Minibinder mutations against transcriptional regulator np20

The target, transcriptional regulator np20 from a Magnetococcales bacterium (possibly just one domain of it): MQTGFLPFQHDHDRCKAGILGKADAICRQKKVRLTPQRREVLAILSGSHRCLGAYDILGQMNGRTGRRLAPMAVYRSLEFLMDMGLVHRVGIRNAYFACTHPGHDQRPQFWICRHCDCVVETESYAIANLLPQVAQDIGFNLETVNVELVGVCSDCKGEHS

The starting design, a 63-residue minibinder: GDMYEEVKRELRRVFRDPEERRWFLDMFREFYEKALERGDEEAIRELYREFVEYFKERRRRER

Here is the predicted structure of the unmutated complex.
Amino acid sequence: MQTGFLPFQHDHDRCKAGILGKADAICRQKKVRLTPQRREVLAILSGSHRCLGAYDILGQMNGRTGRRLAPMAVYRSLEFLMDMGLVHRVGIRNAYFACTHPGHDQRPQFWICRHCDCVVETESYAIANLLPQVAQDIGFNLETVNVELVGVCSDCKGEHS
Amino acid sequence: GDMYEEVKRELRRVFRDPEERRWFLDMFREFYEKALERGDEEAIRELYREFVEYFKERRRRER
Repeated sequence: MQTGFLPFQHDHDRCKAGILGKADAICRQKKVRLTPQRREVLAILSGSHRCLGAYDILGQMNGRTGRRLAPMAVYRSLEFLMDMGLVHRVGIRNAYFACTHPGHDQRPQFWICRHCDCVVETESYAIANLLPQVAQDIGFNLETVNVELVGVCSDCKGEHS
Repeated sequence: GDMYEEVKRELRRVFRDPEERRWFLDMFREFYEKALERGDEEAIRELYREFVEYFKERRRRER
């Protein structure tokens, strides 16, 4: 599975197959159906290392098969996939990314390149544990944590050096 | 108010979680703005119809 920003020749098909296989297993375990449409949304997201918006997802679904799916088909699929922990919403981009570590309870950190929109998901315990400690120190009741970090990946930095 | 404001009002009636309401509004706006750019009045009406039907379905489940 992808664990960092990857070189250009990363095998996207192998990474995608791994994500889809884990999704099949999780849905089977929870006795819910990963319908072909739900699976297709996940396949689109997992075939790219970039976050995608709902409009782009719908366009790719319709372009692949010549179907005329409605926007609500995408909403329902994303709702299911997020409930299952298979997809994450990247709020700063109003876009979606396929989870690389489904089944974990920890909130991920998303590292977003501002030039290419590539997204890497990490599960740093150091980052995850620091925020509750700070909240306790200042007497704050921490309810929600979303960690999204914007920067420049190594490929794009080389282009702009 | 226009169609956007009607969706906003229905979201308050259907979803009690403000984060969930914001998510659905953001998705509606994305498609609505794209349809406006294209001048596609039929797409706008279909989008609104789809969201209204979804809200009615969610209200039944919330009871």

The site is largely helical. It includes target A54, Y55 and L58, a stretch from P71 to M82 bearing the charged R76 and E79, and the strand residues R89 and Y96. The binder meets it with its second helix (including positions 20 to 34) and its third (including 47 to 58). All structures and outcomes here come from prediction, and none from the lab. Each mutant is made from, and compared with, the best design so far, called the working design.

With E20R/D26A, the modelled interface improves. Binder E20 sits near the like charge of target E79, and arginine turns that into a salt bridge. Alanine at 26 gives up a salt bridge to target R89 and only grazes R89 and N94. Relief of repulsion is a plausible source of the gain, though neither mutation is tested alone. Both enter the working design.

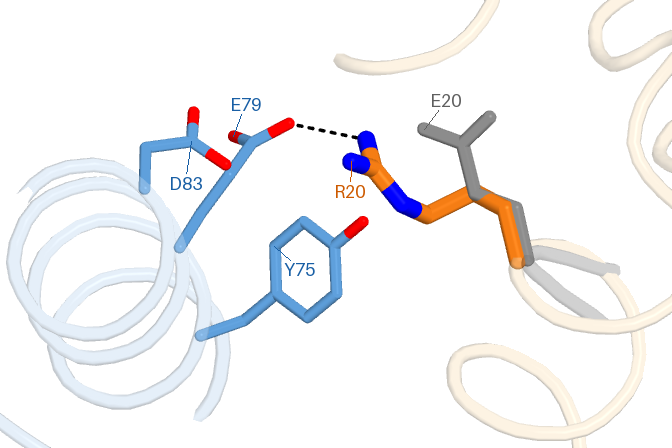
E20R beside target Y75, E79 and D83, with the old side chain gray, the new one orange and target residues blue. These views use one predicted model apiece and draw its polar contacts as dashes; the text goes by what most predictions agree on, which may be fewer bonds.

F51M leaves computed binding about level and is not kept. The third-helix phenylalanine rests against target M72, which methionine hardly reaches. Binder E30 and E50 also lose hydrogen bonds to the backbone of target A54 and M72, respectively, so these contacts seem dispensable here.

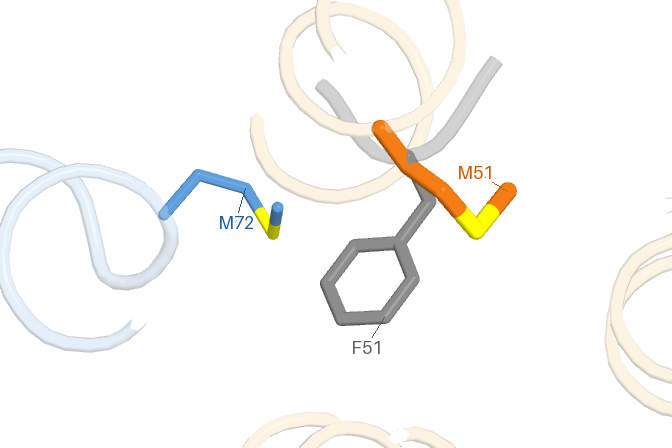
F51M with target M72.

F31M/E57A is computed to be unfavorable. Methionine reaches the same target residues as F31 (A54, Y55, L58 and P71), while alanine removes the salt bridge to target R76. Binder K34 gains a bridge to target D56, but binder R38 loses its hydrogen bond to target Y55. Either mutation could be responsible, and both are dropped.

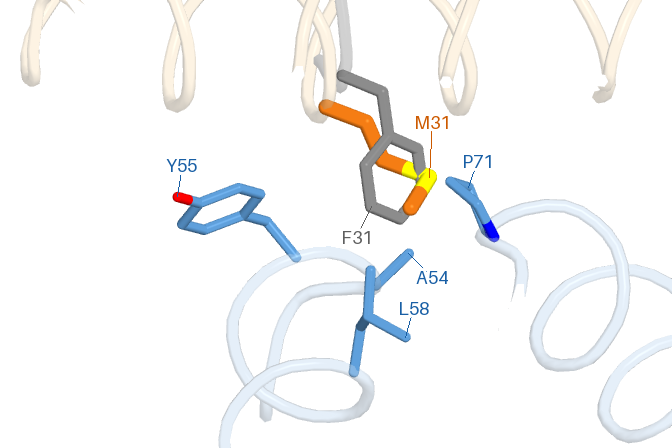
F31M among target A54, Y55, L58 and P71.

Y54R underperforms badly in silico. Binder Y54 lies against target M72 and Y75, whereas arginine finds no lasting partner, and the bridge from binder E57 to target R76 disappears. A positive charge near R76 is probably unwelcome.

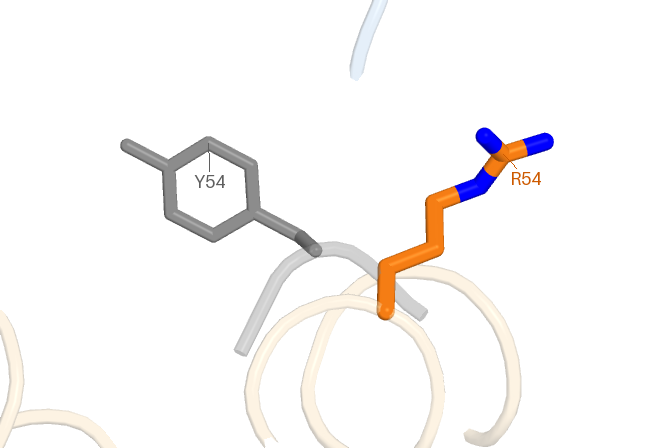
Y54R, with the old binder laid onto the new pose and no target residue close enough to draw.

K34I/F51W is expected to reduce affinity. Isoleucine preserves the lysine's contact with target Y55, and tryptophan adds target P71 to the existing M72 contact. The contacts do not explain the decline, and the pair is discarded.

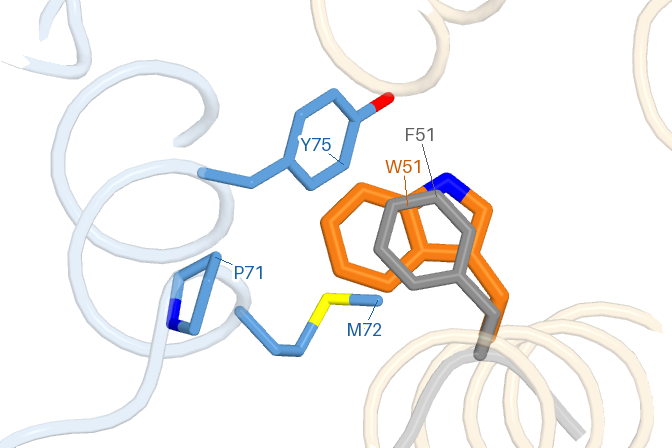
F51W near target P71, M72 and Y75.

For M27F/F31K, the modelled interface deteriorates severely, and the binder can no longer be placed reliably. M27 had contacted target A54 and Y75, next to the patch covered by F31. Burying a lysine on that mostly nonpolar patch is likely costly, although added bulk at 27 may contribute.

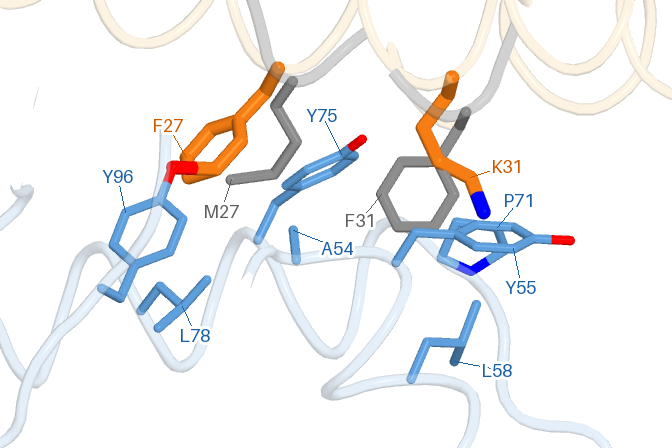
F31K and M27F with target A54, Y55, L58, P71, Y75, L78 and Y96.

M27I is computed to be favorable and joins the working design. Isoleucine touches target A54 and Y75 just as methionine does, so the contacts alone do not account for the gain. A shorter, less flexible hydrophobic side chain may fit this space more neatly.

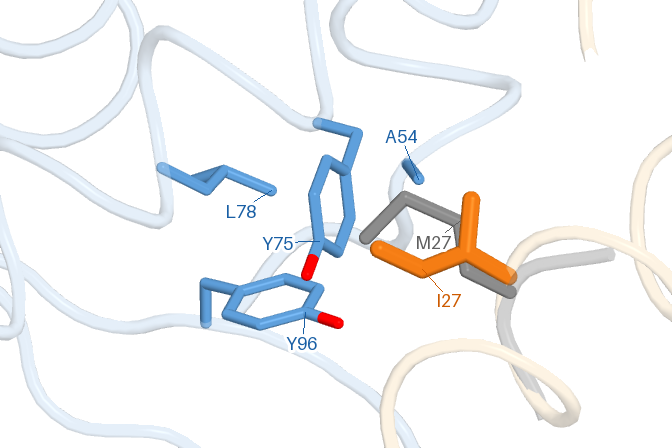
M27I amid target A54, Y75, L78 and Y96.

Computed binding goes down sharply with F31I. Isoleucine keeps target A54, Y55 and P71 but falls short of L58. Elsewhere, binder I27 gains target Y96, but binder R38 loses target Y55 and binder Y54 loses target Y75 and R76. This single mutation suggests that the ring's reach and flat shape help seat both helices.

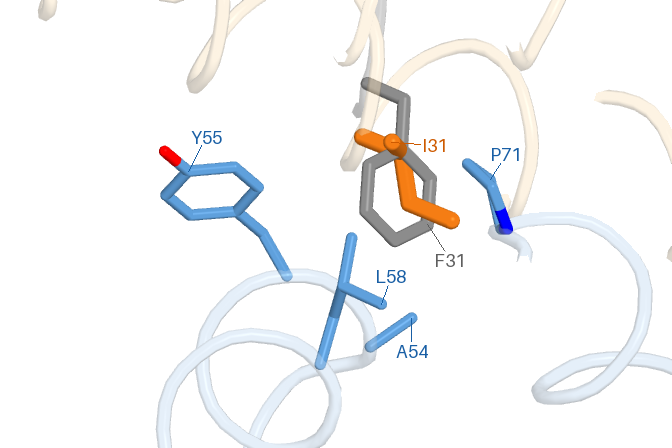
F31I with target A54, Y55, L58 and P71.

Y54E/R61A makes little difference in silico and is not adopted. Glutamate retains target M72, gives up Y75 and forms a salt bridge with R76, which the tyrosine simply lay against. Position 61 has no persistent contact either way. Set against Y54R, this suggests that position 54 accepts a charge if it complements target R76.

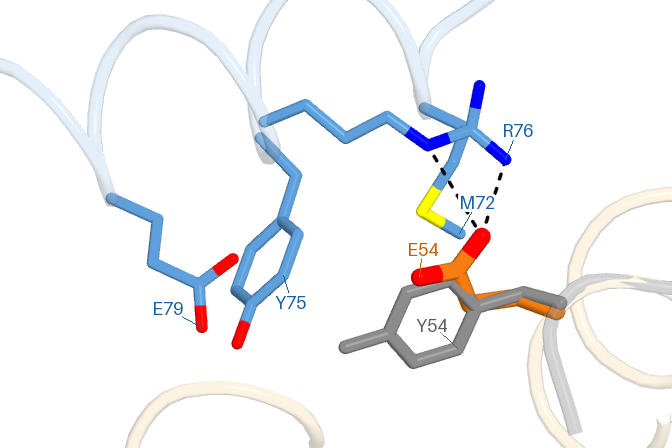
Y54E beside target M72, Y75, R76 and E79.

Under F31I/A35Y, the modelled interface deteriorates. I31 now touches only target Y55 and P71, and the new tyrosine, one turn along, reaches those same residues where alanine made no steady contact. The loss is milder than with F31I alone, so the added ring may partly compensate, but target A54 and L58 lose their contact with position 31.

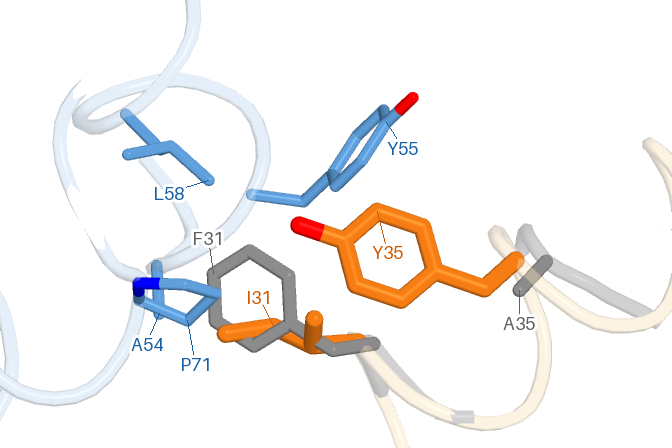
F31I and A35Y with target A54, Y55, L58 and P71.

F31R is computed to be strongly unfavorable. No dependable binding arrangement emerges once arginine replaces the ring on target A54, Y55, L58 and P71. With no accompanying mutation, it supports the inference that this patch rejects a positive charge.

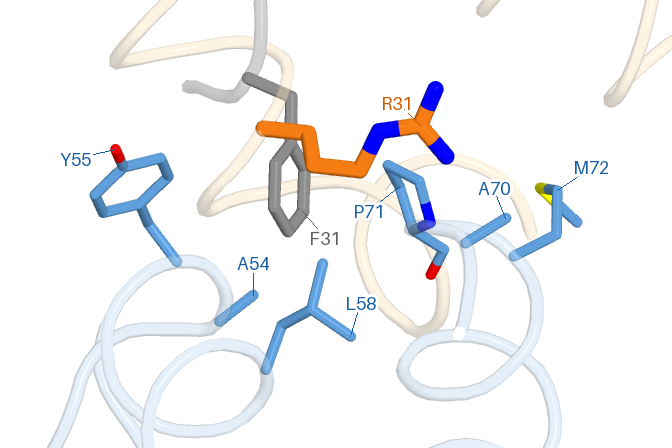
F31R laid onto the earlier design's pose, with target A54, Y55, L58, A70, P71 and M72.

F24L/F51L is expected to reduce affinity greatly. The leucines keep the phenylalanines' partners, target M72 and Y75 for position 24 and M72 for 51. Binder Y54 loses target R76, while binder E46 gains a bridge to target R68. These shifts hardly explain so large a drop; shrinking both rings together may loosen the fit around M72.

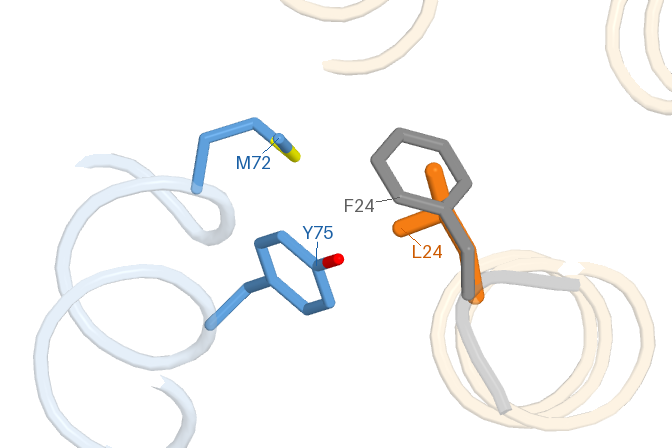
F24L next to target M72 and Y75.

W23F/F24P outperforms the working design in silico and replaces it. F23 keeps the tryptophan's contacts with target Y75, L78, E79, M82 and Y96, but loses R89 and the hydrogen bond to Y96. P24 keeps target Y75 and releases M72. Binder I27 gains target Y96 and binder F55 gains target Y75, although the salt bridge from R20 to target E79 is among the contacts lost. The smaller pair may let neighbors close in around Y75. Neither mutation can be credited alone, and proline is an unusual choice within a helix.

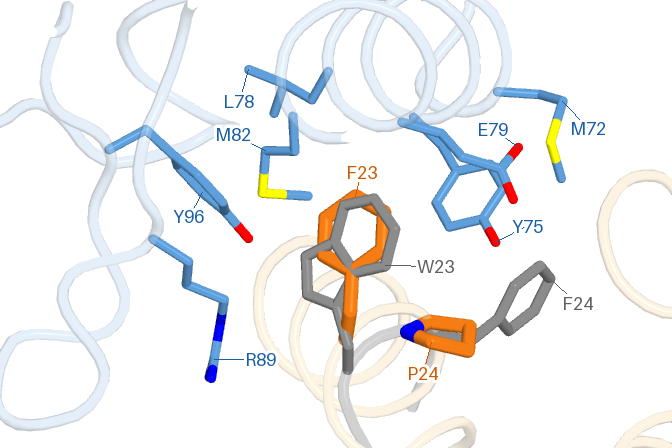
W23F and F24P with target M72, Y75, L78, E79, M82, R89 and Y96.

With F23I/F31L, computed binding goes down steeply. I23 touches only target M82 and R89, abandoning Y75, L78, E79 and Y96. L31 misses target L58, as isoleucine did. Both branched side chains seem to cover too little surface, though their effects cannot be separated.

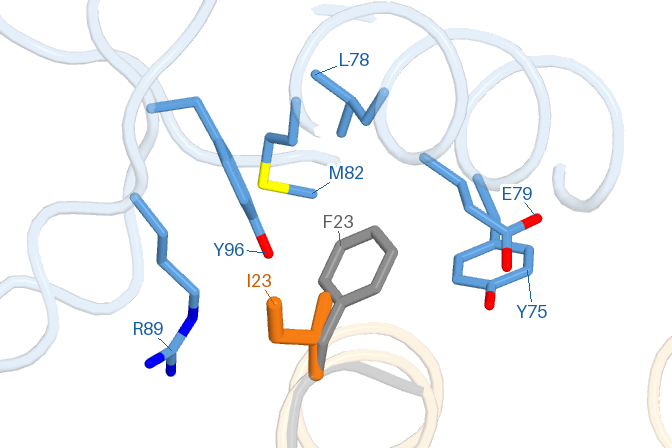
F23I with target Y75, L78, E79, M82, R89 and Y96.

E19R/Y54E leaves the modelled interface about as good as before, and the working design stands. Position 19 goes from no stable contact to brushing target E143. E54 again keeps target M72 and trades the Y75 contact for a salt bridge to R76.

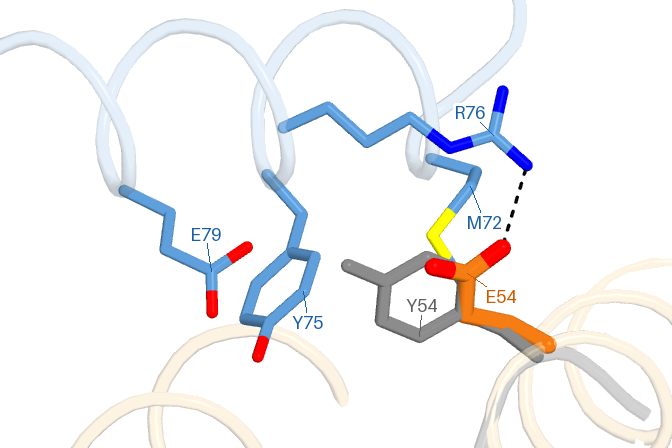
Y54E with target M72, Y75, R76 and E79.

F23V/P24F underperforms by a wide margin in silico. Valine retains only target M82. The restored F24 regains target M72, but binder F55 loses target Y75. Binder R20 forms bridges to target E79 and D83, yet these do not rescue the mutant, suggesting that they cannot replace the ring at 23.

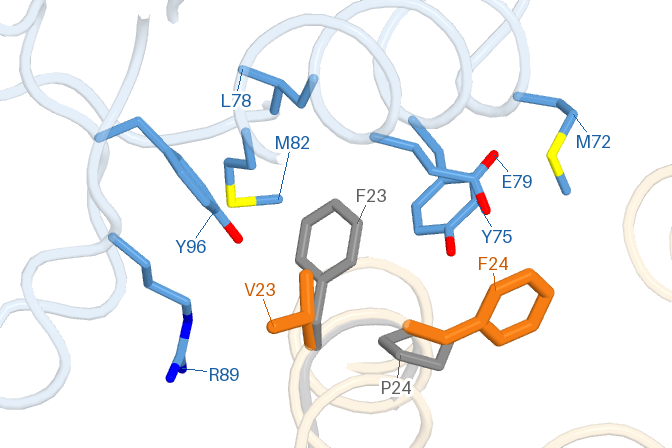
F23V and P24F with target M72, Y75, L78, E79, M82, R89 and Y96.

E19R alone is computed to be roughly neutral and is left out. Neither side chain holds onto the target, so the charge at this peripheral position appears to matter little.

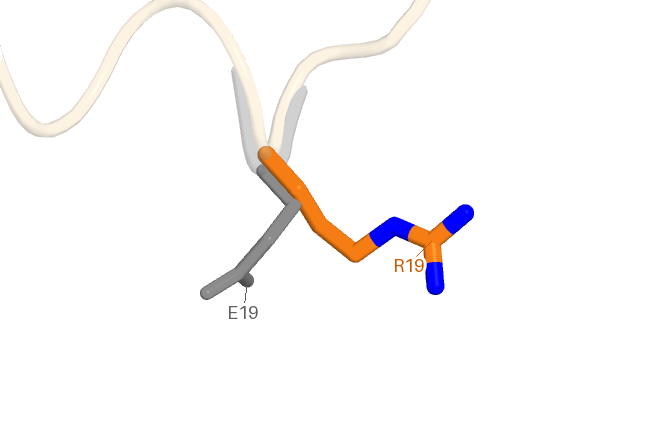
E19R, with no target residue near enough to draw.

Y54E alone is expected to leave affinity about unchanged and is also left out. Glutamate keeps target M72 and bridges to R76, apparently an even exchange for the tyrosine's broader contact, which includes target Y75.

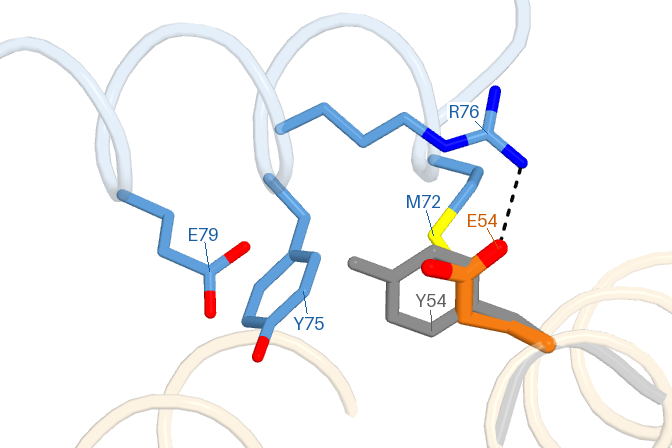
Y54E alongside target M72, Y75, R76 and E79.

F23V/F31I sends computed binding far down. V23 reaches only target M82 and R89, and I31 again misses target L58. Binder R38 recovers its hydrogen bond to target Y55, to no evident benefit. F31I was already very costly alone, so the valine's share is uncertain.

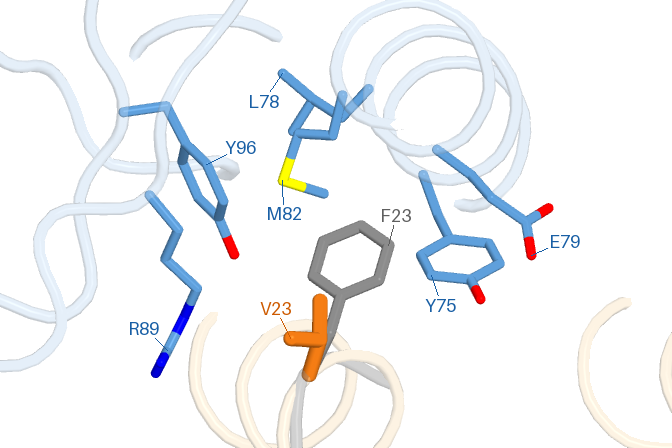
F23V with target Y75, L78, E79, M82, R89 and Y96.

The best design overall is the working design carrying E20R/W23F/F24P/D26A/M27I. It far outperforms the start in silico, and its interface is predicted with confidence.

Its sequence: GDMYEEVKRELRRVFRDPERRRFPLAIFREFYEKALERGDEEAIRELYREFVEYFKERRRRER

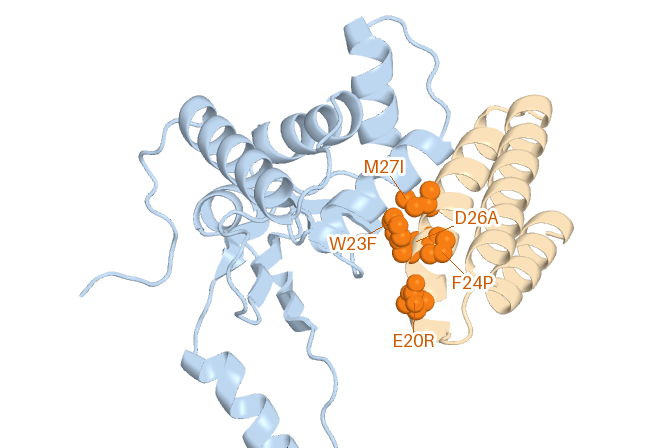
The final complex, with the target pale blue, the binder pale orange and side chains that differ from the start as orange spheres.

The predictions favor aromatic anchors at binder positions 31 and 23. F31 spans target A54, Y55, L58 and P71, and every mutant replacing it fares worse. F23 covers target Y75, L78, E79, M82 and Y96; isoleucine and valine cover much less, though they were tried only alongside other mutations. Between the anchors, isoleucine is preferred to methionine at 27, and P24, favored together with F23, sits against target Y75.

On the third helix, position 54 takes tyrosine or glutamate beside target M72 and R76, and position 51 takes phenylalanine or methionine. The final model also has binder E30 hydrogen-bonded to the backbone of target A54 and Y55, and binder R58 bridged to target E79, neither tested by mutation. The predictions argue against a positive charge at binder 31 or 54, small branched side chains at the anchors, the leucine pair at 24 and 51 and, more tentatively, an acid at 20 near target E79.